Side-chain variants of a nanobody against a UPF0033 domain-containing protein

The target was a UPF0033 domain-containing protein from Sulfolobaceae.

Target sequence: MKVIKTNEVCPVVILKVMREWRTVSGEEELMVRTPWEAVTQELEKWCNETGNQYLGYTKENGEFVIRLKLRR

Starting nanobody, numbered sequentially along the chain: EVQLVESGGGLVQPGGSLTLSCAASGSISVILLMAWYRQAPGKKRELVAGIMNNGFTIYMDSVKGRFTISRDNAKNSVYLQMNSLRAEDTAVYYCAAIPGNRDKDDYWGQGTLVTVSS

Modelled complex:
């Protein structure tokens, strides 16, 4: 499972997720660690609009830990 | 091979508007995202806005509500409508195409200068 840990703003995080998505063969889980709550909302929207699965998030040590299932 | 040609840059007063265009040619069927980046003197190039082939859009917070990215698939073109321009929007604006195949590099236009000044 690949992990993206970043303090970057939402649009840059979406772009990073998209770059990982283009490498996926079949299904792959992706973890995103971010300090920004807005990223949880934007990744859910992105998943819904692209046919990827949003698995939700937890809070750990002041970070949002987001899990996605990417499909290509 | 994808070729990108930007146009629409120029000098505009604060509060004004410009529309940037990016015409794409070549093998564009495999492009995942079309995006606008900008680079001000002495600054890193930064993402401004992007649009996926399915219509999903992304915007930097500093331009959200002022800039609108759109595409015309019939013309293979992407546009950036820039309203309420500010001095800090002054930069060279680059059109970029991010291919769906990881083995290919991003494609970049030559850039178009936008100057916002009194």
């Amino acid at each position: 499972m690949k992990v993206i840990k970043t303090n970057e703003v939402c649009p840059v995080v979406i772009l990073k997720v998209m770059r990982e998505w283009r490498t996926v063969s079949g299904e792959e889980e992706l973890m995103v660690r971010t300090p920004w709550e807005a990223v949880t909302q934007e990744l859910e929207k992105w998943c819904n609009e692209t046919g990827n699965q949003y698995l939700g998030y937890t809070k750990e040590n002041g970070e949002f830990v987001i899990r996605l299932k990417l499909r290509r | 091979e994808v070729q990108l040609v930007e146009s629409g840059g120029g000098l505009v007063q604060p509060g004004g508007s410009l529309t940037l265009s990016c015409a794409a040619s070549g093998s564009i069927s495999v492009i995942l995202l079309m995006a606008w980046y900008r680079q001000a003197p002495g600054k890193k190039r930064e993402l401004v806005a992007g649009i996926m082939n399915n219509g999903f859009t992304i915007y930097m917070d500093s331009v959200k509500g002022r800039f609108t990215i759109s595409r015309d698939n019939a013309k293979n073109s992407v546009y950036l409508q820039m309203n309420s321009l500010r001095a800090e929007d002054t930069a060279v604006y680059y059109c970029a195409a991010i291919p769906g195949n990881r083995d290919k590099d991003d494609y970049w236009g030559q850039g178009t200068l936008v100057t916002v000044s009194s």

All structures and effects described here came from computation, and none was measured in the laboratory.

The first design changed R to P at position 102, in the binder's CDR3, and was predicted to improve binding. The arginine had rested against target T23, whereas the proline met both T23 and its neighbour R22. A compact, uncharged ring may have suited this spot better than a long cation beside the target's own arginine. This design became the current lead.

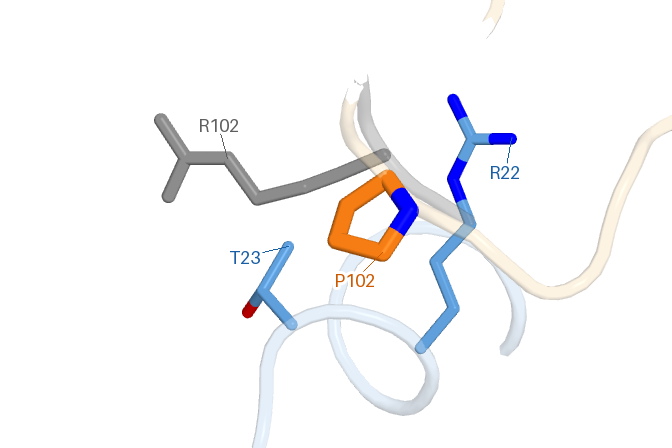
R to P at position 102, with the old side chain in gray, the new one in orange and target R22 and T23 in blue. In every panel, a dashed line is a polar contact in that particular model; the description keeps to bonds found in a majority of the models.

Changing P to Q at position 99 had a strongly negative predicted effect, and the edit was dropped. Binder P99 had made a hydrogen bond to target R22 through its backbone, but the glutamine variant could not be placed reliably on the target. Glutamine can also bond through its backbone, so the loss may have lain in the shape that proline imposed on CDR3.

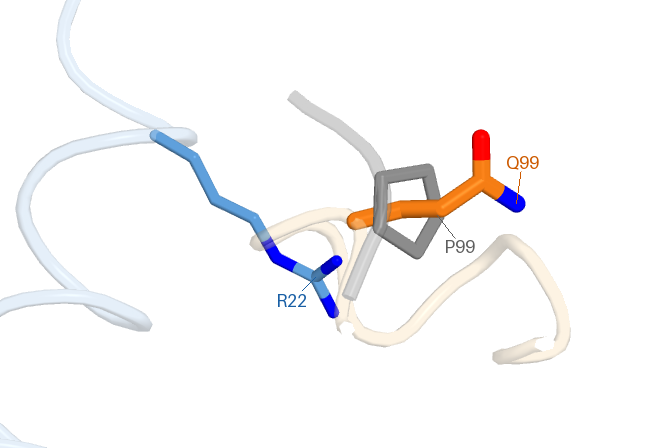
P to Q at position 99 beside target R22, with the variant laid onto the earlier design's pose.

A design with I to M at position 58, in CDR2, underperformed the current lead in silico by a wide margin. The isoleucine had sat against target P11 and I14, and without it the modelled binding mode became uncertain. Both side chains are hydrophobic, which suggested that shape mattered here: methionine is longer, unbranched and more flexible.

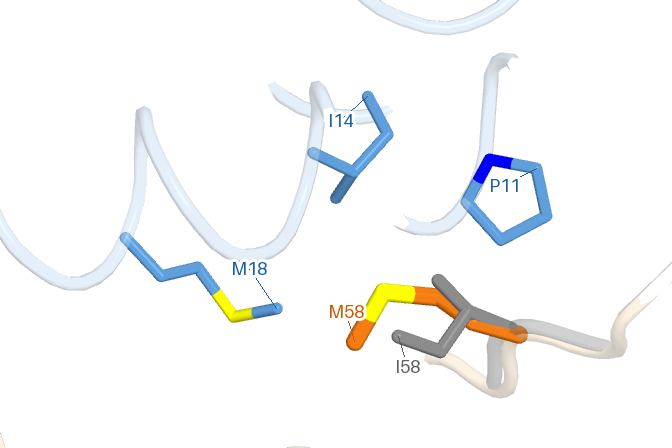
I to M at position 58, overlaid on the earlier pose, with target P11, I14 and M18.

The edit of F to Q at position 56 was expected to hurt binding severely. In the current lead, this CDR2 phenylalanine lay along target K45, W46 and E49, where a ring can cover both the tryptophan and the aliphatic stems of the charged residues. Glutamine yielded no dependable complex, perhaps because a polar amide could not replace that flat, nonpolar surface.

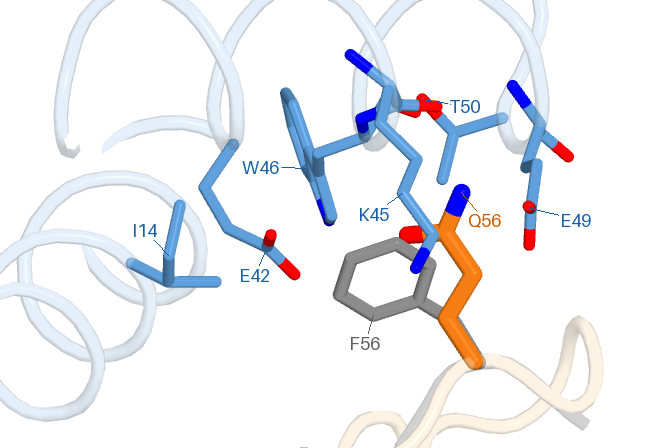
F to Q at position 56, overlaid on the earlier pose, with target I14, E42, K45, W46, E49 and T50.

With G to W at position 100, the next design far outperformed the current lead in silico. Glycine had only grazed target R22 and R72, while tryptophan settled against both and reached target W21. An indole pairs well with arginines and aromatic rings, which probably accounted for the gain. Elsewhere, binder L47 picked up target L15 and binder F56 picked up target M18, although binder M60 left target V9. The edit was carried forward alongside P102.

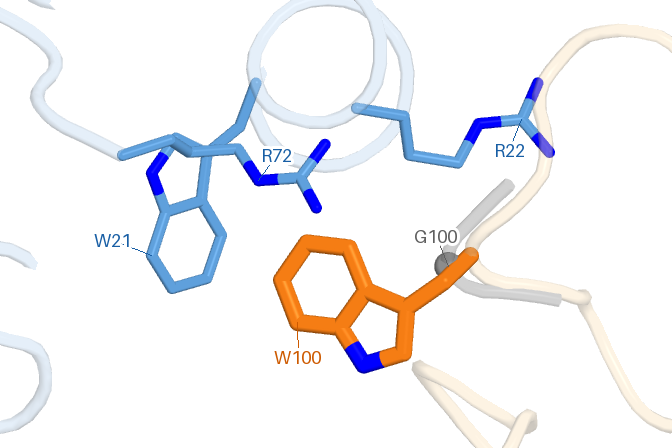
G to W at position 100, with target W21, R22 and R72.

An edit of P to I at position 99 was predicted to impair binding greatly. Proline had retained its backbone hydrogen bond to target R22, but isoleucine left the binder without a trustworthy placement. A polar and a hydrophobic replacement had now fared alike, strengthening the inference that the loop depended on proline's restricted backbone.

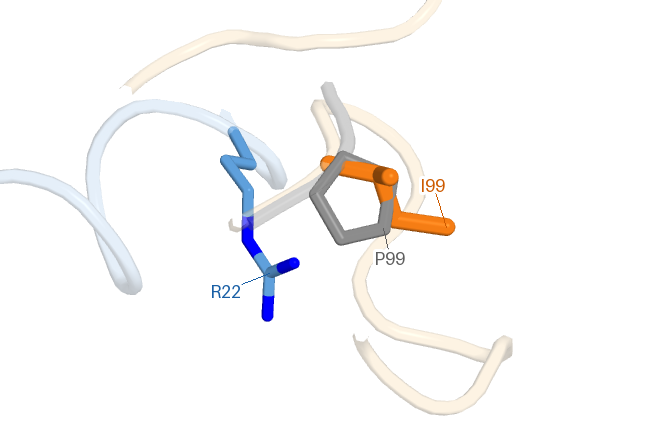
P to I at position 99 near target R22, superimposed on the earlier pose.

The predicted effect of F to G at position 56 was also strongly negative. The phenylalanine by then spanned target M18, K45, W46 and E49, and removing its side chain left no well-defined complex. Together with the glutamine result, this pointed to the ring as an anchor for CDR2.

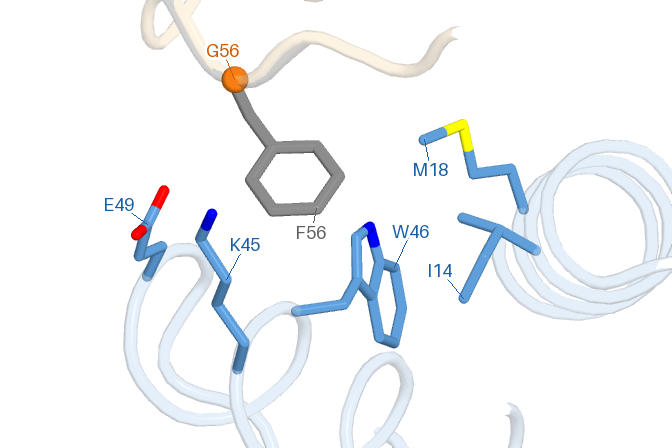
F to G at position 56, superimposed on the earlier pose, with target I14, M18, K45, W46 and E49.

Changing N to S at position 101 made little predicted difference. Either residue only brushed target R22, so this CDR3 side chain appeared to contribute little despite lying between binder W100 and P102. The current lead kept its asparagine.

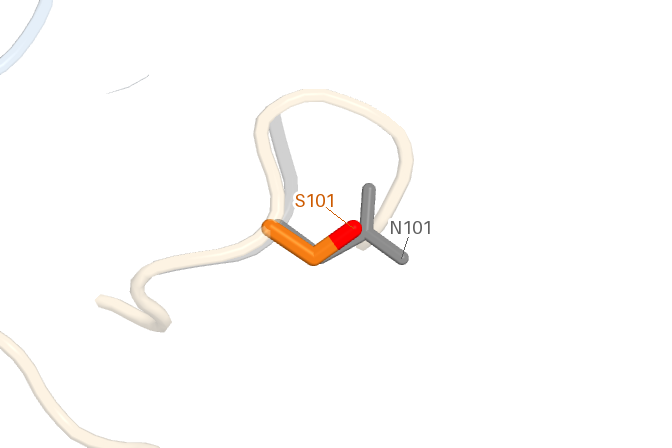
N to S at position 101, with no target residue close enough to be drawn.

In CDR1, V to D at position 30 was expected to help. Neither residue had a lasting contact with the target, so no direct interaction explained the gain. In the binder's framework, M60 gained contact with target V9 and P11 while L47 lost target L15, but any link to the edit was unclear. The design became the current lead, carrying D30, W100 and P102.

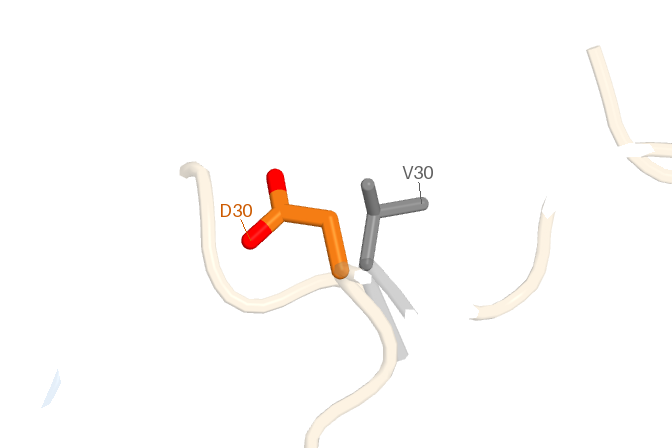
V to D at position 30, with no target residue near enough to appear.

A design with N to S at position 53 performed about as well as the current lead in silico and was not adopted. Although its CDR2 neighbours M52 and N54 both reached the target, position 53 did not engage it consistently with either side chain, in keeping with the neutral result.

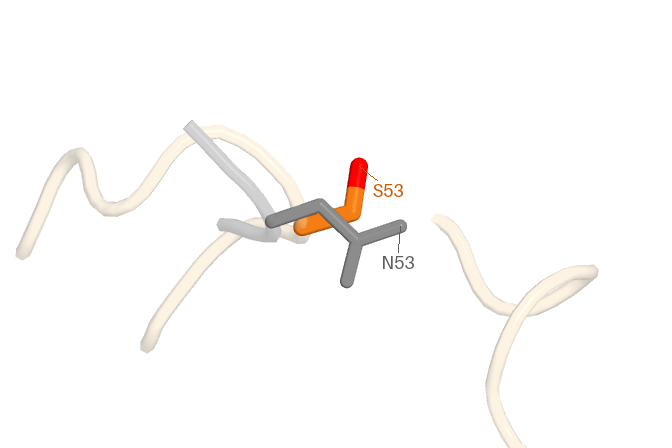
N to S at position 53, with no target residue in drawing range.

The edit of N to V at position 54 left predicted binding essentially unchanged. Asparagine had formed a hydrogen bond to the backbone of target E49, whereas valine merely skimmed E49 and T50. Binder F56 gained target E42, and binder M60 lost target V9 and P11. The hydrogen bond therefore seemed dispensable, or else its loss was offset. Asparagine was retained.

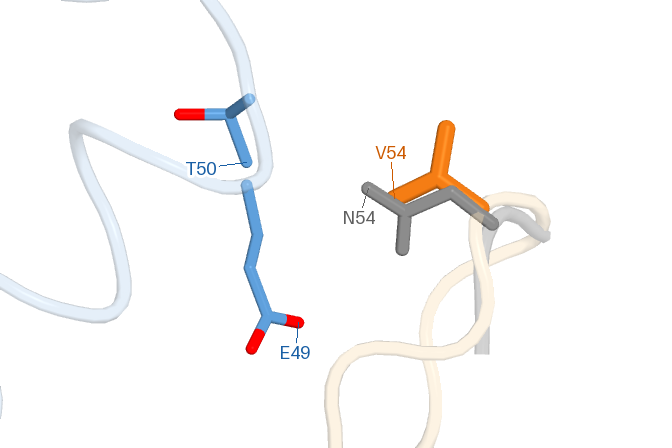
N to V at position 54, with target E49 and T50.

Changing I to F at position 98 was predicted to impair binding severely. This CDR3 isoleucine had nestled against target L15 and R19, and the phenylalanine variant gave no credible arrangement of the two proteins. As the position remained hydrophobic, the likely difficulty was fitting a larger, rigid ring against the target helix.

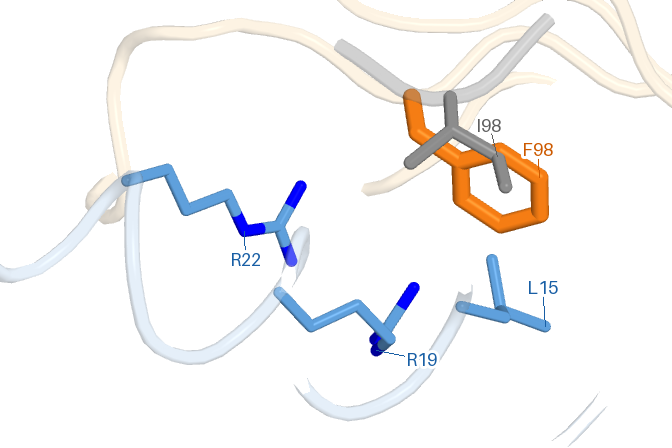
I to F at position 98, with target L15, R19 and R22.

The design carrying W to Q at position 100 markedly underperformed in silico. Tryptophan had engaged target W21, R22 and R72, but the binder now shifted on the target and glutamine lay against target T50. Binder L32 lost target W21 and R22, binder L33 moved from target M18 to L15, and binder M52 and F56 came to touch target P11. The indole thus appeared to provide a hold that neither glycine nor glutamine could supply.

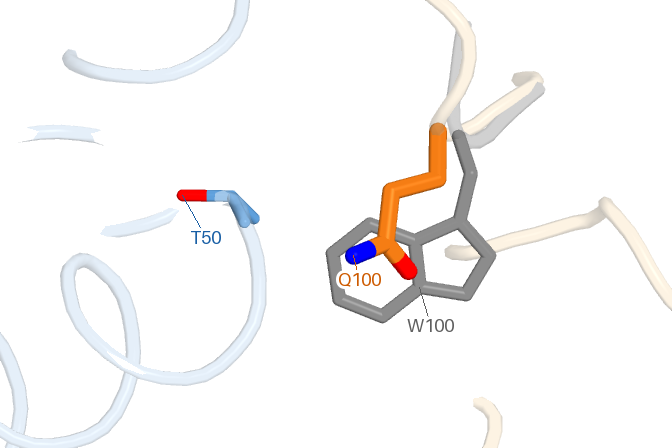
W to Q at position 100 near target T50, with the old binder laid onto the new pose.

For Y to K at position 59, the predicted effect was neutral. Tyrosine and lysine each made only glancing contact with target P11, which may explain why so large a change in chemistry mattered so little. The current lead stayed as it was.

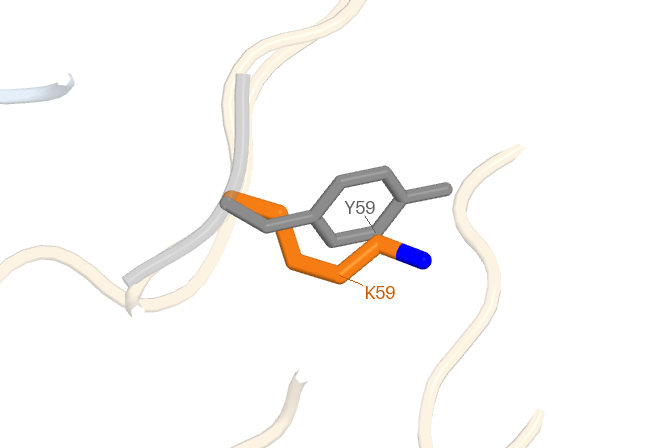
Y to K at position 59, with no target residue close enough to be shown.

The edit of I to Y at position 58 was expected to hurt considerably. Isoleucine had leaned on target I14, whereas tyrosine met target P11 and M18 instead. Binder L33 and L47 gained target L15, but binder F56 lost target M18 and binder M60 lost target V9 and P11. The bulky ring seemed to disturb the surrounding hydrophobic fit more than its new contacts could repay.

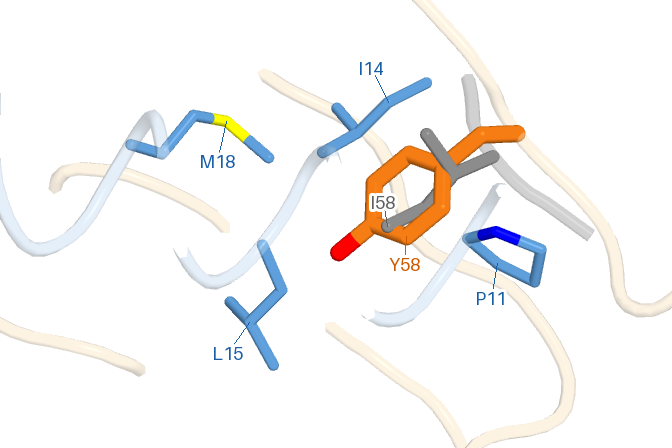
I to Y at position 58, with target P11, I14, L15 and M18.

A large negative effect was predicted for I to S at position 98. Serine gave up the close fit against target L15 and R19 and only lightly touched R19 and R22. Binder M52 gained target W46, while binder F56 lost target M18. Read with the phenylalanine variant, this suggested a need for a nonpolar side chain of moderate size.

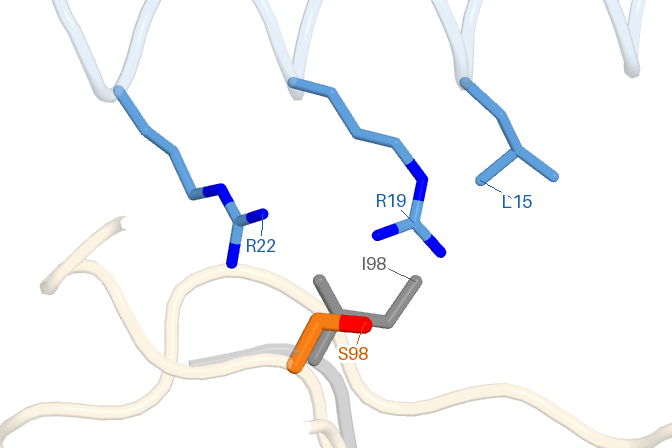
I to S at position 98, with target L15, R19 and R22.

Changing D to G at position 106 was predicted to impair binding substantially. The aspartate had formed a salt bridge with target R19, and glycine kept no regular contact. Binder M52, F56 and M60 also lost target W21, M18 and V9, respectively. The charge pair probably helped to seat the binder, although added flexibility in CDR3 could also have contributed to the loss.

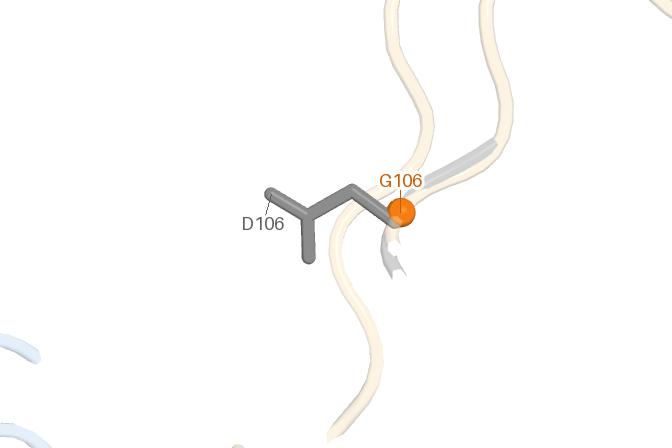
D to G at position 106, with the old binder laid onto the new pose and no target residue near enough to be drawn.

With I to L at position 58, the design roughly matched the current lead in silico and was not carried forward. Leucine preserved the contact with target I14 and also reached target P11. Its tolerance, where methionine and tyrosine had fared poorly, implied a preference for a compact, branched aliphatic side chain.

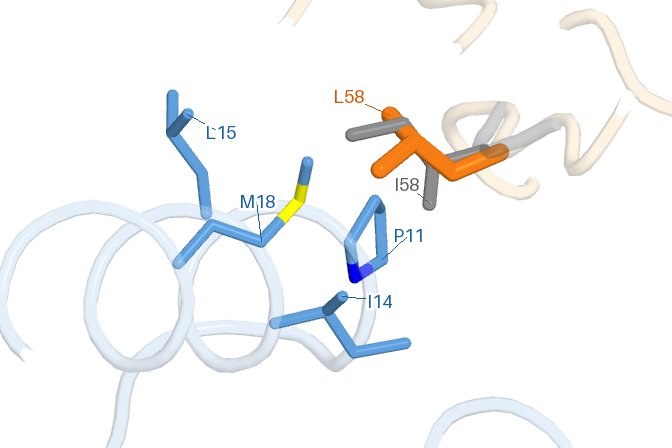
I to L at position 58, with target P11, I14, L15 and M18.

The best design overall combined V to D at position 30, G to W at position 100 and R to P at position 102. It far outperformed the starting nanobody in silico, and its interface was predicted with confidence.

Final sequence: EVQLVESGGGLVQPGGSLTLSCAASGSISDILLMAWYRQAPGKKRELVAGIMNNGFTIYMDSVKGRFTISRDNAKNSVYLQMNSLRAEDTAVYYCAAIPWNPDKDDYWGQGTLVTVSS

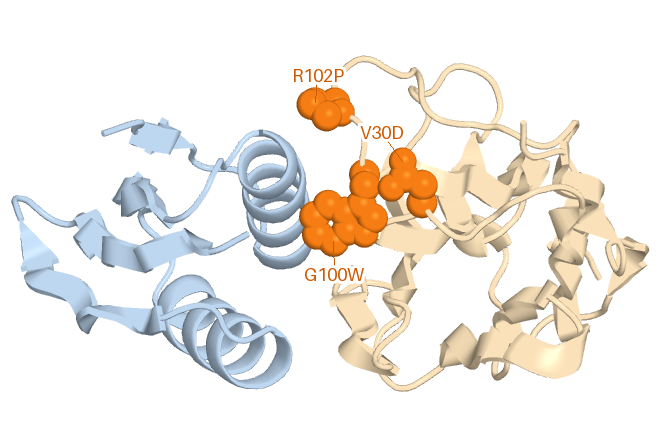
The whole final complex, with the target in pale blue, the binder in pale orange and the side chains that differ from the start as orange spheres.

Taken together, the predictions favored a binder that covered the nonpolar surface of the target's helices and engaged the adjoining arginines. In CDR3, this meant tryptophan at position 100 against target W21, R22 and R72, aspartate at 106 paired with target R19, and a medium-sized hydrophobic residue, isoleucine, at 98 against target L15 and R19. Proline was preferred both at 99, where the backbone bonded to target R22, and at 102, beside target R22 and T23. In CDR2, the predictions favored phenylalanine at 56 across target M18, K45, W46 and E49, and isoleucine or leucine at 58 against target I14.

Binder L32, L33, L47, M52 and M60 completed the modelled hydrophobic surface, though they were never varied. Aspartate at position 30 was favored without an evident contact, and positions 53, 54, 59 and 101 each tolerated the one alternative tried. The changes to avoid, according to the predictions, were removing the aromatic ring at 56 or 100, replacing the proline at 99, giving up the salt bridge at 106, and exchanging the branched aliphatic residues at 58 and 98 for side chains of a very different size or shape.